Side-chain edits in a minibinder against a Sel1 repeat family protein

The starting design was a 71-residue minibinder that laid two helices and both terminal loops against a largely helical surface of its target, a Sel1 repeat family protein. All structures and binding effects described here were computed, not measured.

Target sequence: MNDLGALYYMGDLVEQDYAKAAELYEMAADAGCFQSIINLGYIYEYGRTGKPDHTKAYQWYSLAAALAPSSEAVYKLGDMFGRGRAVPQDKSKAYRLYERSLELVRDDVEFVQPAIRIAAMLIDPDAPSCGIDRNPLRADALSAHRDWPAHRHRQRHDVLHQAPPRGDRRPREGPQARRNGRFCD

Starting design: IKLFKPFDPSEEGIKAVRKGFEDVAREEDRKFEERGKAKAKSKKDLEEVEKEVKEKEENIKEISRLLIDPA

Modelled complex:
Amino acid sequence: MNDLGALYYMGDLVEQDYAKAAELYEMAADAGCFQSIINLGYIYEYGRTGKPDHTKAYQWYSLAAALAPSSEAVYKLGDMFGRGRAVPQDKSKAYRLYERSLELVRDDVEFVQPAIRIAAMLIDPDAPSCGIDRNPLRADALSAHRDWPAHRHRQRHDVLHQAPPRGDRRPREGPQARRNGRFCD
Amino acid sequence: IKLFKPFDPSEEGIKAVRKGFEDVAREEDRKFEERGKAKAKSKKDLEEVEKEVKEKEENIKEISRLLIDPA
């Protein structure tokens, strides 16, 4: 169901149909597919079935983060607080969420977005007003890892920010890696 | 699962999210526990399910803290 939803989302091999993609993702989520929960967050965040619904995106991302230690879900929540989407803007909380997201990345070098956000915040002149100690040395170290061992051809994050859900993305392998199989299985 | 709970994005709504999402996530964790116990073939399997349920509860608490902490 999740993989079929992704085909309708992208319009690959079938005619693109966001409403059908959302229906398939909901069926997969009901069956315990974790990635489908995140994918529903994307659908509502970007308004794929109509106008963006940031409240629903926040609800789906929050549920995903609560069900599993997901670097991706926690990162999206960080973005929502950093921009004040569905919630009052809170850059200090965004920073803490980005740090947790980075902690959850572990050996998954594909997901560089938290490191990029943290690096930018560590050099921001306004960081102290948000309770963030500036740390240019750490920011430089985080930026130097944008060419991770498995992702030397890493795409830019601003492009991926609007990227459709990829149902074939591998789950994150954090220290709490789910041994019960992925929720999609 | 019921993944679309009414949610008020105001400051009070954010504080209420803790209970709302905790309840939904714990119900899904209860379903996980039931499936794991139904598949268990040994005492070791049961102990592993119990360990995972405890880890899931700790994750719920950590996420709730991160989302609610005003600082």

In the binder's opening loop, Ile1 rested against target Ala29 and Ile37, Leu3 against target Trp60, and Phe7 against target Tyr58. The first helix placed Phe21, Val24 and Glu28 on target Ser62, Leu63 and Leu67, respectively. The second hydrogen-bonded to the target backbone through Lys56 and Asn59 and added nonpolar contacts through Ile63, Leu66 and its own Leu67. The tail's backbone hydrogen-bonded to target Lys93 and Arg96. Each mutant was built from, and compared with, the best sequence so far, called the working design. Edits always refer to binder residues.

The first mutant, p.Ile14Leu+p.Leu67Asn, had an unfavorable predicted effect on binding. Binder Ile14, in the first helix, had no steady target contact, whereas binder Leu67 had nestled against target Ser62, Leu77 and Leu97. The mutant could not be placed reliably. A polar amide in that largely greasy site seemed the likelier culprit, but the edits were not separated.

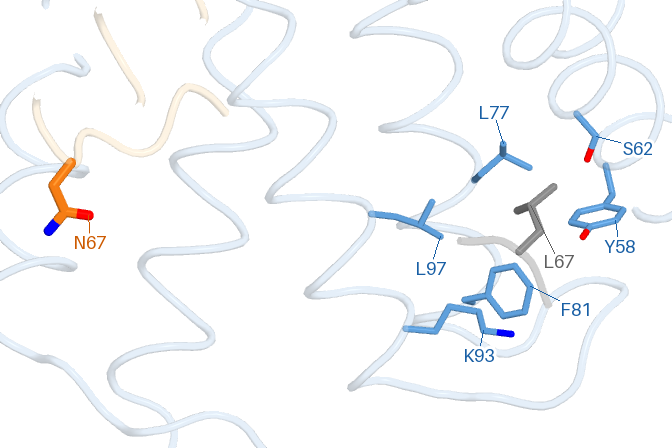
The p.Leu67Asn edit laid onto the earlier pose near target Ser62, Leu77 and Leu97, with the old side chain gray, the new one orange and target residues blue. Here and below, any dashes link polar atoms that lie close in one sampled model; the text follows the consensus of the predictions, so the two can differ.

As for p.Ala71Asn, this mutant was predicted to bind far more loosely. Ala71, the binder's last residue, had hydrogen-bonded to target Arg96, and no dependable pose remained after the edit. Because asparagine retains the backbone that made this bond, the contacts did not explain the loss.

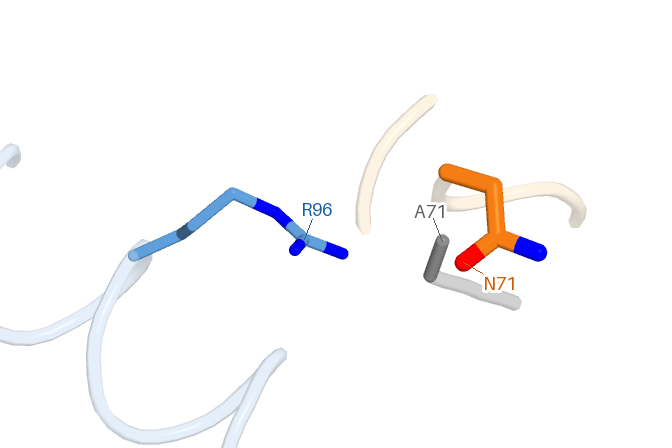
The p.Ala71Asn edit beside target Arg96.

Next to the working design, p.Ala71Lys was expected to bind far worse. Its placement was uncertain too. A positive side chain near target Arg96 might have been repelled, but neutral asparagine had fared similarly, so charge alone was an insufficient explanation.

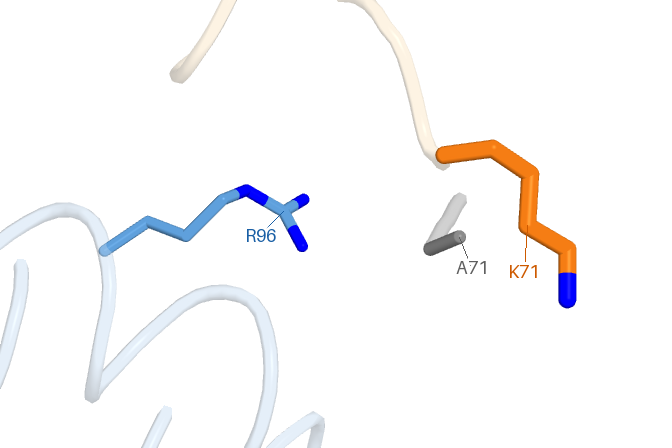
The p.Ala71Lys edit beside target Arg96.

With p.Glu52Lys, predicted affinity worsened. The edit reversed a charge on the binder's second helix and left no trustworthy pose. Glu52 had held no steady contact with the target, so no particular broken interaction could be blamed.

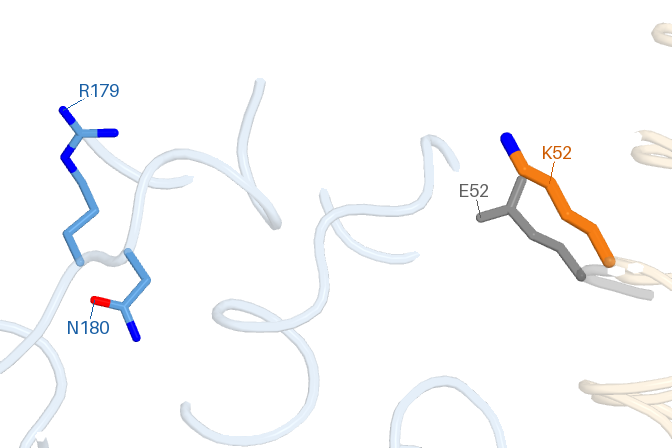
The p.Glu52Lys edit with target Arg179 and Asn180.

What p.Ala25Tyr+p.Ala71Glu produced was weaker predicted binding. Binder Ala25, in the first helix, had only grazed target Leu63, Ala66 and Leu67, and a bulky ring may have crowded them. Glutamate at the tail could in principle have paired with target Arg96, but the modelled complex was too uncertain to check either idea.

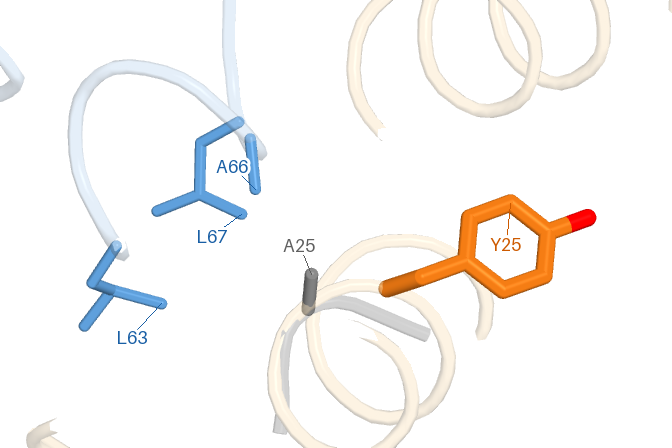
The p.Ala25Tyr edit laid onto the earlier pose near target Leu63, Ala66 and Leu67.

For p.Leu66Gln, computed affinity went down. Binder Leu66 had lain against target Leu97 and Arg100, and the mutant found no convincing fit. Leucine suits both another leucine and the hydrocarbon stem of arginine, so polar glutamine probably matched this patch less well.

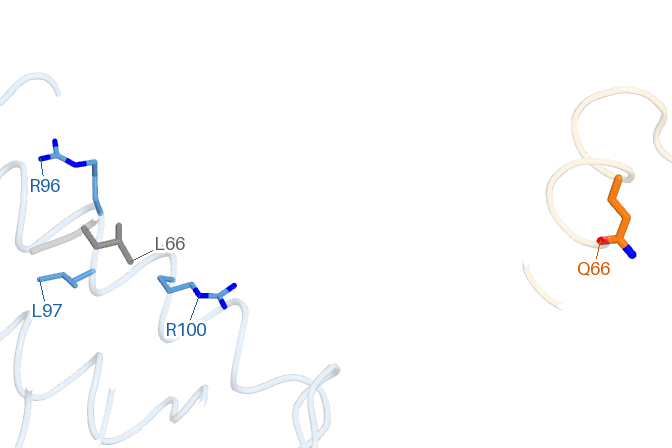
The p.Leu66Gln edit laid onto the earlier pose near target Arg96, Leu97 and Arg100.

The predicted effect of p.Phe7Ile was unfavorable. The binder's loop lost the ring that had met target Tyr58, and its new contacts could not be established. Branched isoleucine plausibly made a poor substitute for a flat aromatic face.

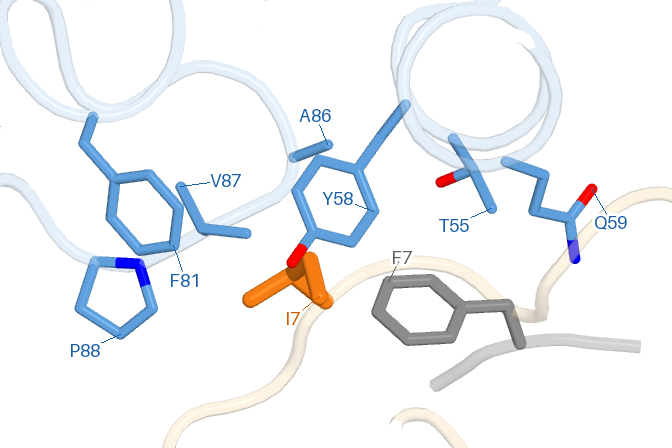
The p.Phe7Ile edit laid onto the earlier pose near target Tyr58, Val87 and Pro88.

Carrying p.Leu67Asp, the binder was modelled as binding more loosely, with no well-defined position on the target. In the earlier pose, aspartate would have put a charge against target Leu77 and Leu97, where shedding its water would be costly. Like the earlier asparagine mutant, this suggested a need for a hydrophobic side chain.

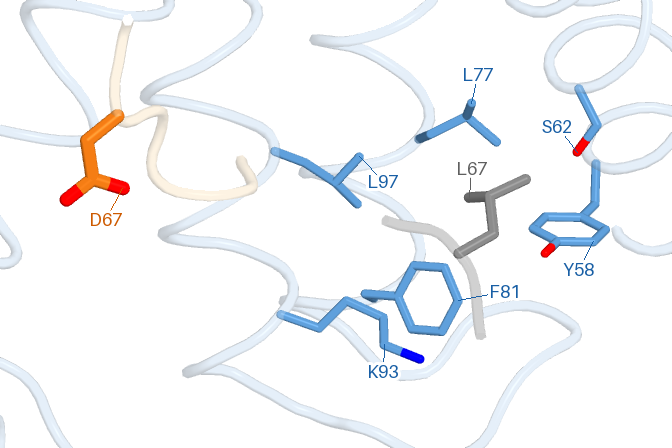
The p.Leu67Asp edit laid onto the earlier pose near target Ser62, Leu77 and Leu97.

Compared with the working design, p.Glu52Ala was predicted to bind worse, and its pose was unresolved. Removing and reversing this charge had now both hurt. Glutamate may have contributed through long-range electrostatics or the binder's own fold, though direct contacts offered no answer.

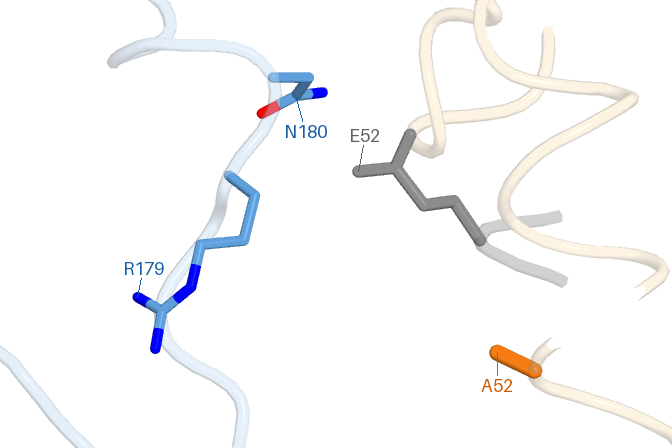
The p.Glu52Ala edit laid onto the earlier pose with target Arg179 and Asn180.

With p.Phe7Tyr, predicted affinity improved. Tyrosine kept the contact with target Tyr58 and also reached Val87 and Pro88 in a target loop. Read alongside the isoleucine result, this suggested that the site favored an aromatic ring and had room for a hydroxyl. This mutant became the working design.

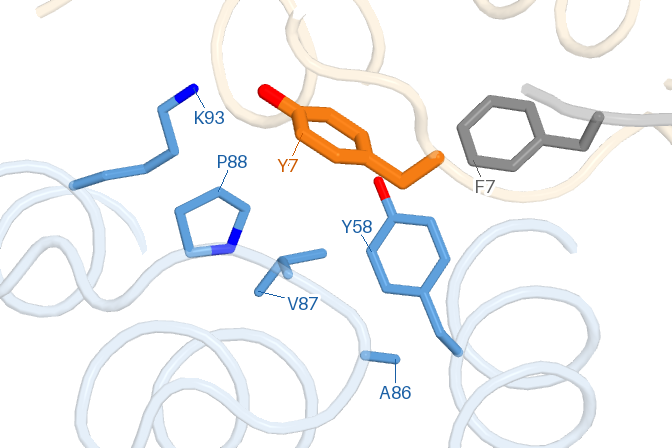
The p.Phe7Tyr edit near target Tyr58, Val87 and Pro88, with the old binder laid onto the new pose.

The pair p.Lys5Ala+p.Ala71Pro produced much weaker predicted binding. In the working design, binder Lys5 had brushed target Gln59, and binder Ala71 had lightly touched target Ser92 and Arg96. No reliable complex emerged for the mutant. Proline might have constrained the tail awkwardly, but its effect could not be separated from losing the lysine.

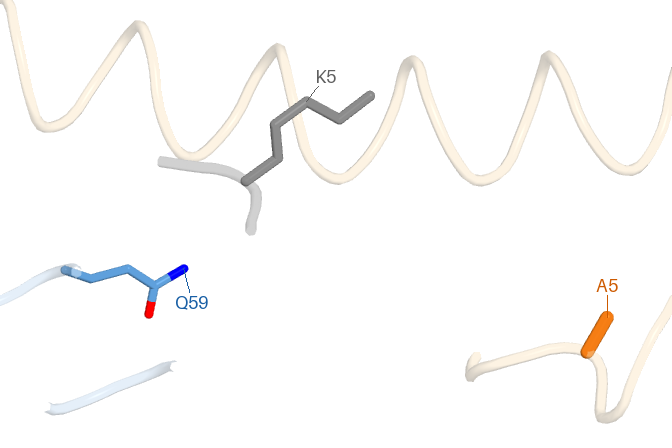
The p.Lys5Ala edit laid onto the earlier pose beside target Gln59.

For p.Ile68Phe, computed affinity rose sharply. At the end of the binder's second helix, isoleucine had skimmed target Lys93, while phenylalanine skimmed both Lys93 and Tyr58. The larger ring may have filled the interface edge better, although such light contacts hardly explained so large a gain. The edit was carried forward.

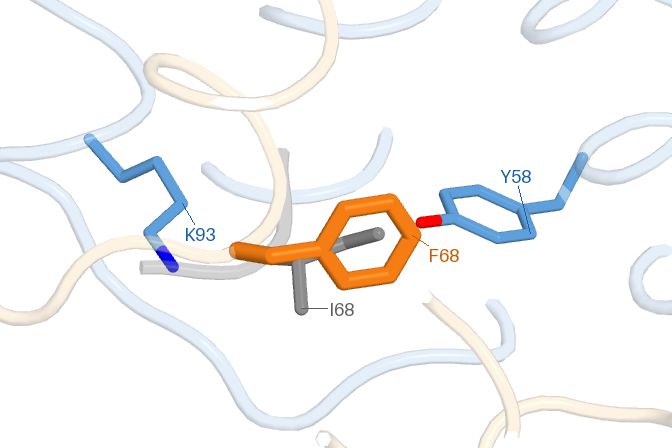
The p.Ile68Phe edit with target Tyr58 and Lys93.

The combination p.Asp29Ile+p.Ala71Asn had a favorable predicted effect, and both edits were kept. In the binder's first helix, Asp29 had scarcely reached target Phe34 and Leu67. Ile29 settled against that leucine, and binder Phe32 gained contact with target Phe34. Binder Asn71, like the alanine before it, only grazed target Ser92 and Arg96. Trading a charge for hydrophobic packing was a plausible source of the gain, but neither edit was tested alone in this background. The same asparagine had been strongly unfavorable in the starting design, so its effect may have depended on context.

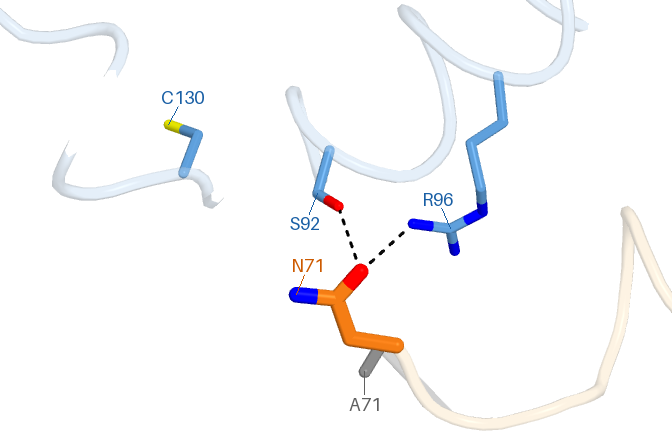
The p.Ala71Asn edit with target Ser92, Arg96 and Cys130.

As for p.Leu66Glu, the mutant was expected to bind more loosely. Binder Leu66 had lain against target Arg96, Leu97 and Arg100, whereas glutamate kept only Leu97. Elsewhere, binder Glu28 and Phe32 lost target Phe34, binder Asn59 exchanged packing against target Pro69 for a hydrogen bond to target Arg100, and binder Ile60 and Ile63 gained contacts. As with glutamine, the site seemed to prefer a nonpolar side chain, despite the nearby positive charges.

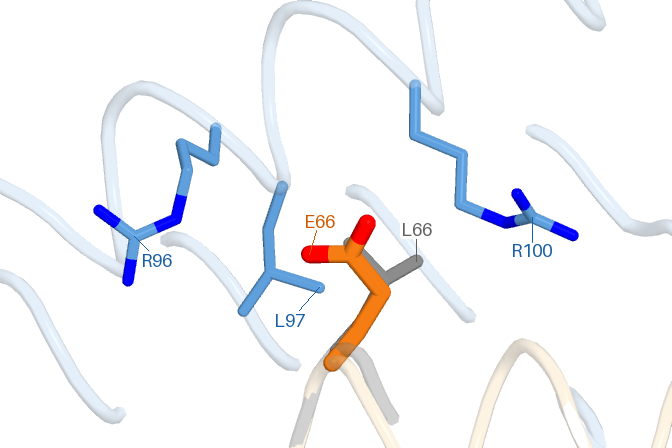
The p.Leu66Glu edit with target Arg96, Leu97 and Arg100.

Next to the working design, p.Glu33Arg+p.Ile60Leu was predicted to bind about equally well. Binder position 33, in the first helix, had no steady target contact with either charge, and position 60, in the second, only brushed target Ala66 with either side chain. Binder Ile63 gained packing against that alanine, while contacts with target Phe34 and Pro69 were lost. These shifts may have offset each other, and neither edit was kept.

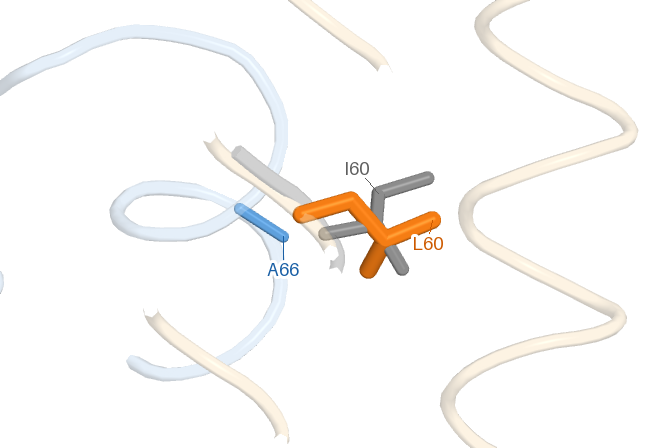
The p.Ile60Leu edit beside target Ala66.

The best design overall was therefore p.Phe7Tyr+p.Asp29Ile+p.Ile68Phe+p.Ala71Asn. It was predicted to bind far better than the start, with a confidently modelled interface.

Final design: IKLFKPYDPSEEGIKAVRKGFEDVAREEIRKFEERGKAKAKSKKDLEEVEKEVKEKEENIKEISRLLFDPN

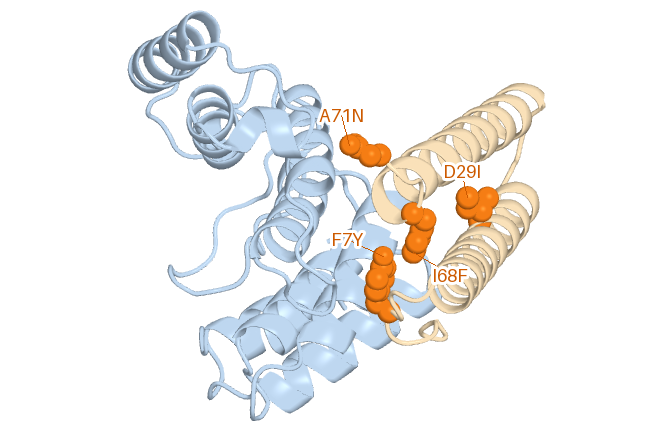
The whole final complex, with the target pale blue, the binder pale orange and side chains that differ from the start as orange spheres.

Against this target, the predictions favored aromatic and hydrophobic side chains at a few binder positions: tyrosine at 7 against target Tyr58, Val87 and Pro88, phenylalanine at 68 near target Tyr58 and Lys93, and leucines at 66 and 67 around target Leu97. Isoleucine at 29, against target Leu67, was favored as part of a pair. The rest of the modelled interface relied largely on the binder's opening loop and Phe21 along the target helix bearing Gln59 and Leu63, on hydrogen bonds from binder Lys56 and Asn59, and on a salt bridge from binder Glu62 to target Arg100. The predictions disfavored polar or charged replacements at binder positions 66 and 67, loss of the ring at 7, and replacement of Glu52. They also urged caution at position 71, where lightly made contacts were a poor guide to how much an edit could cost.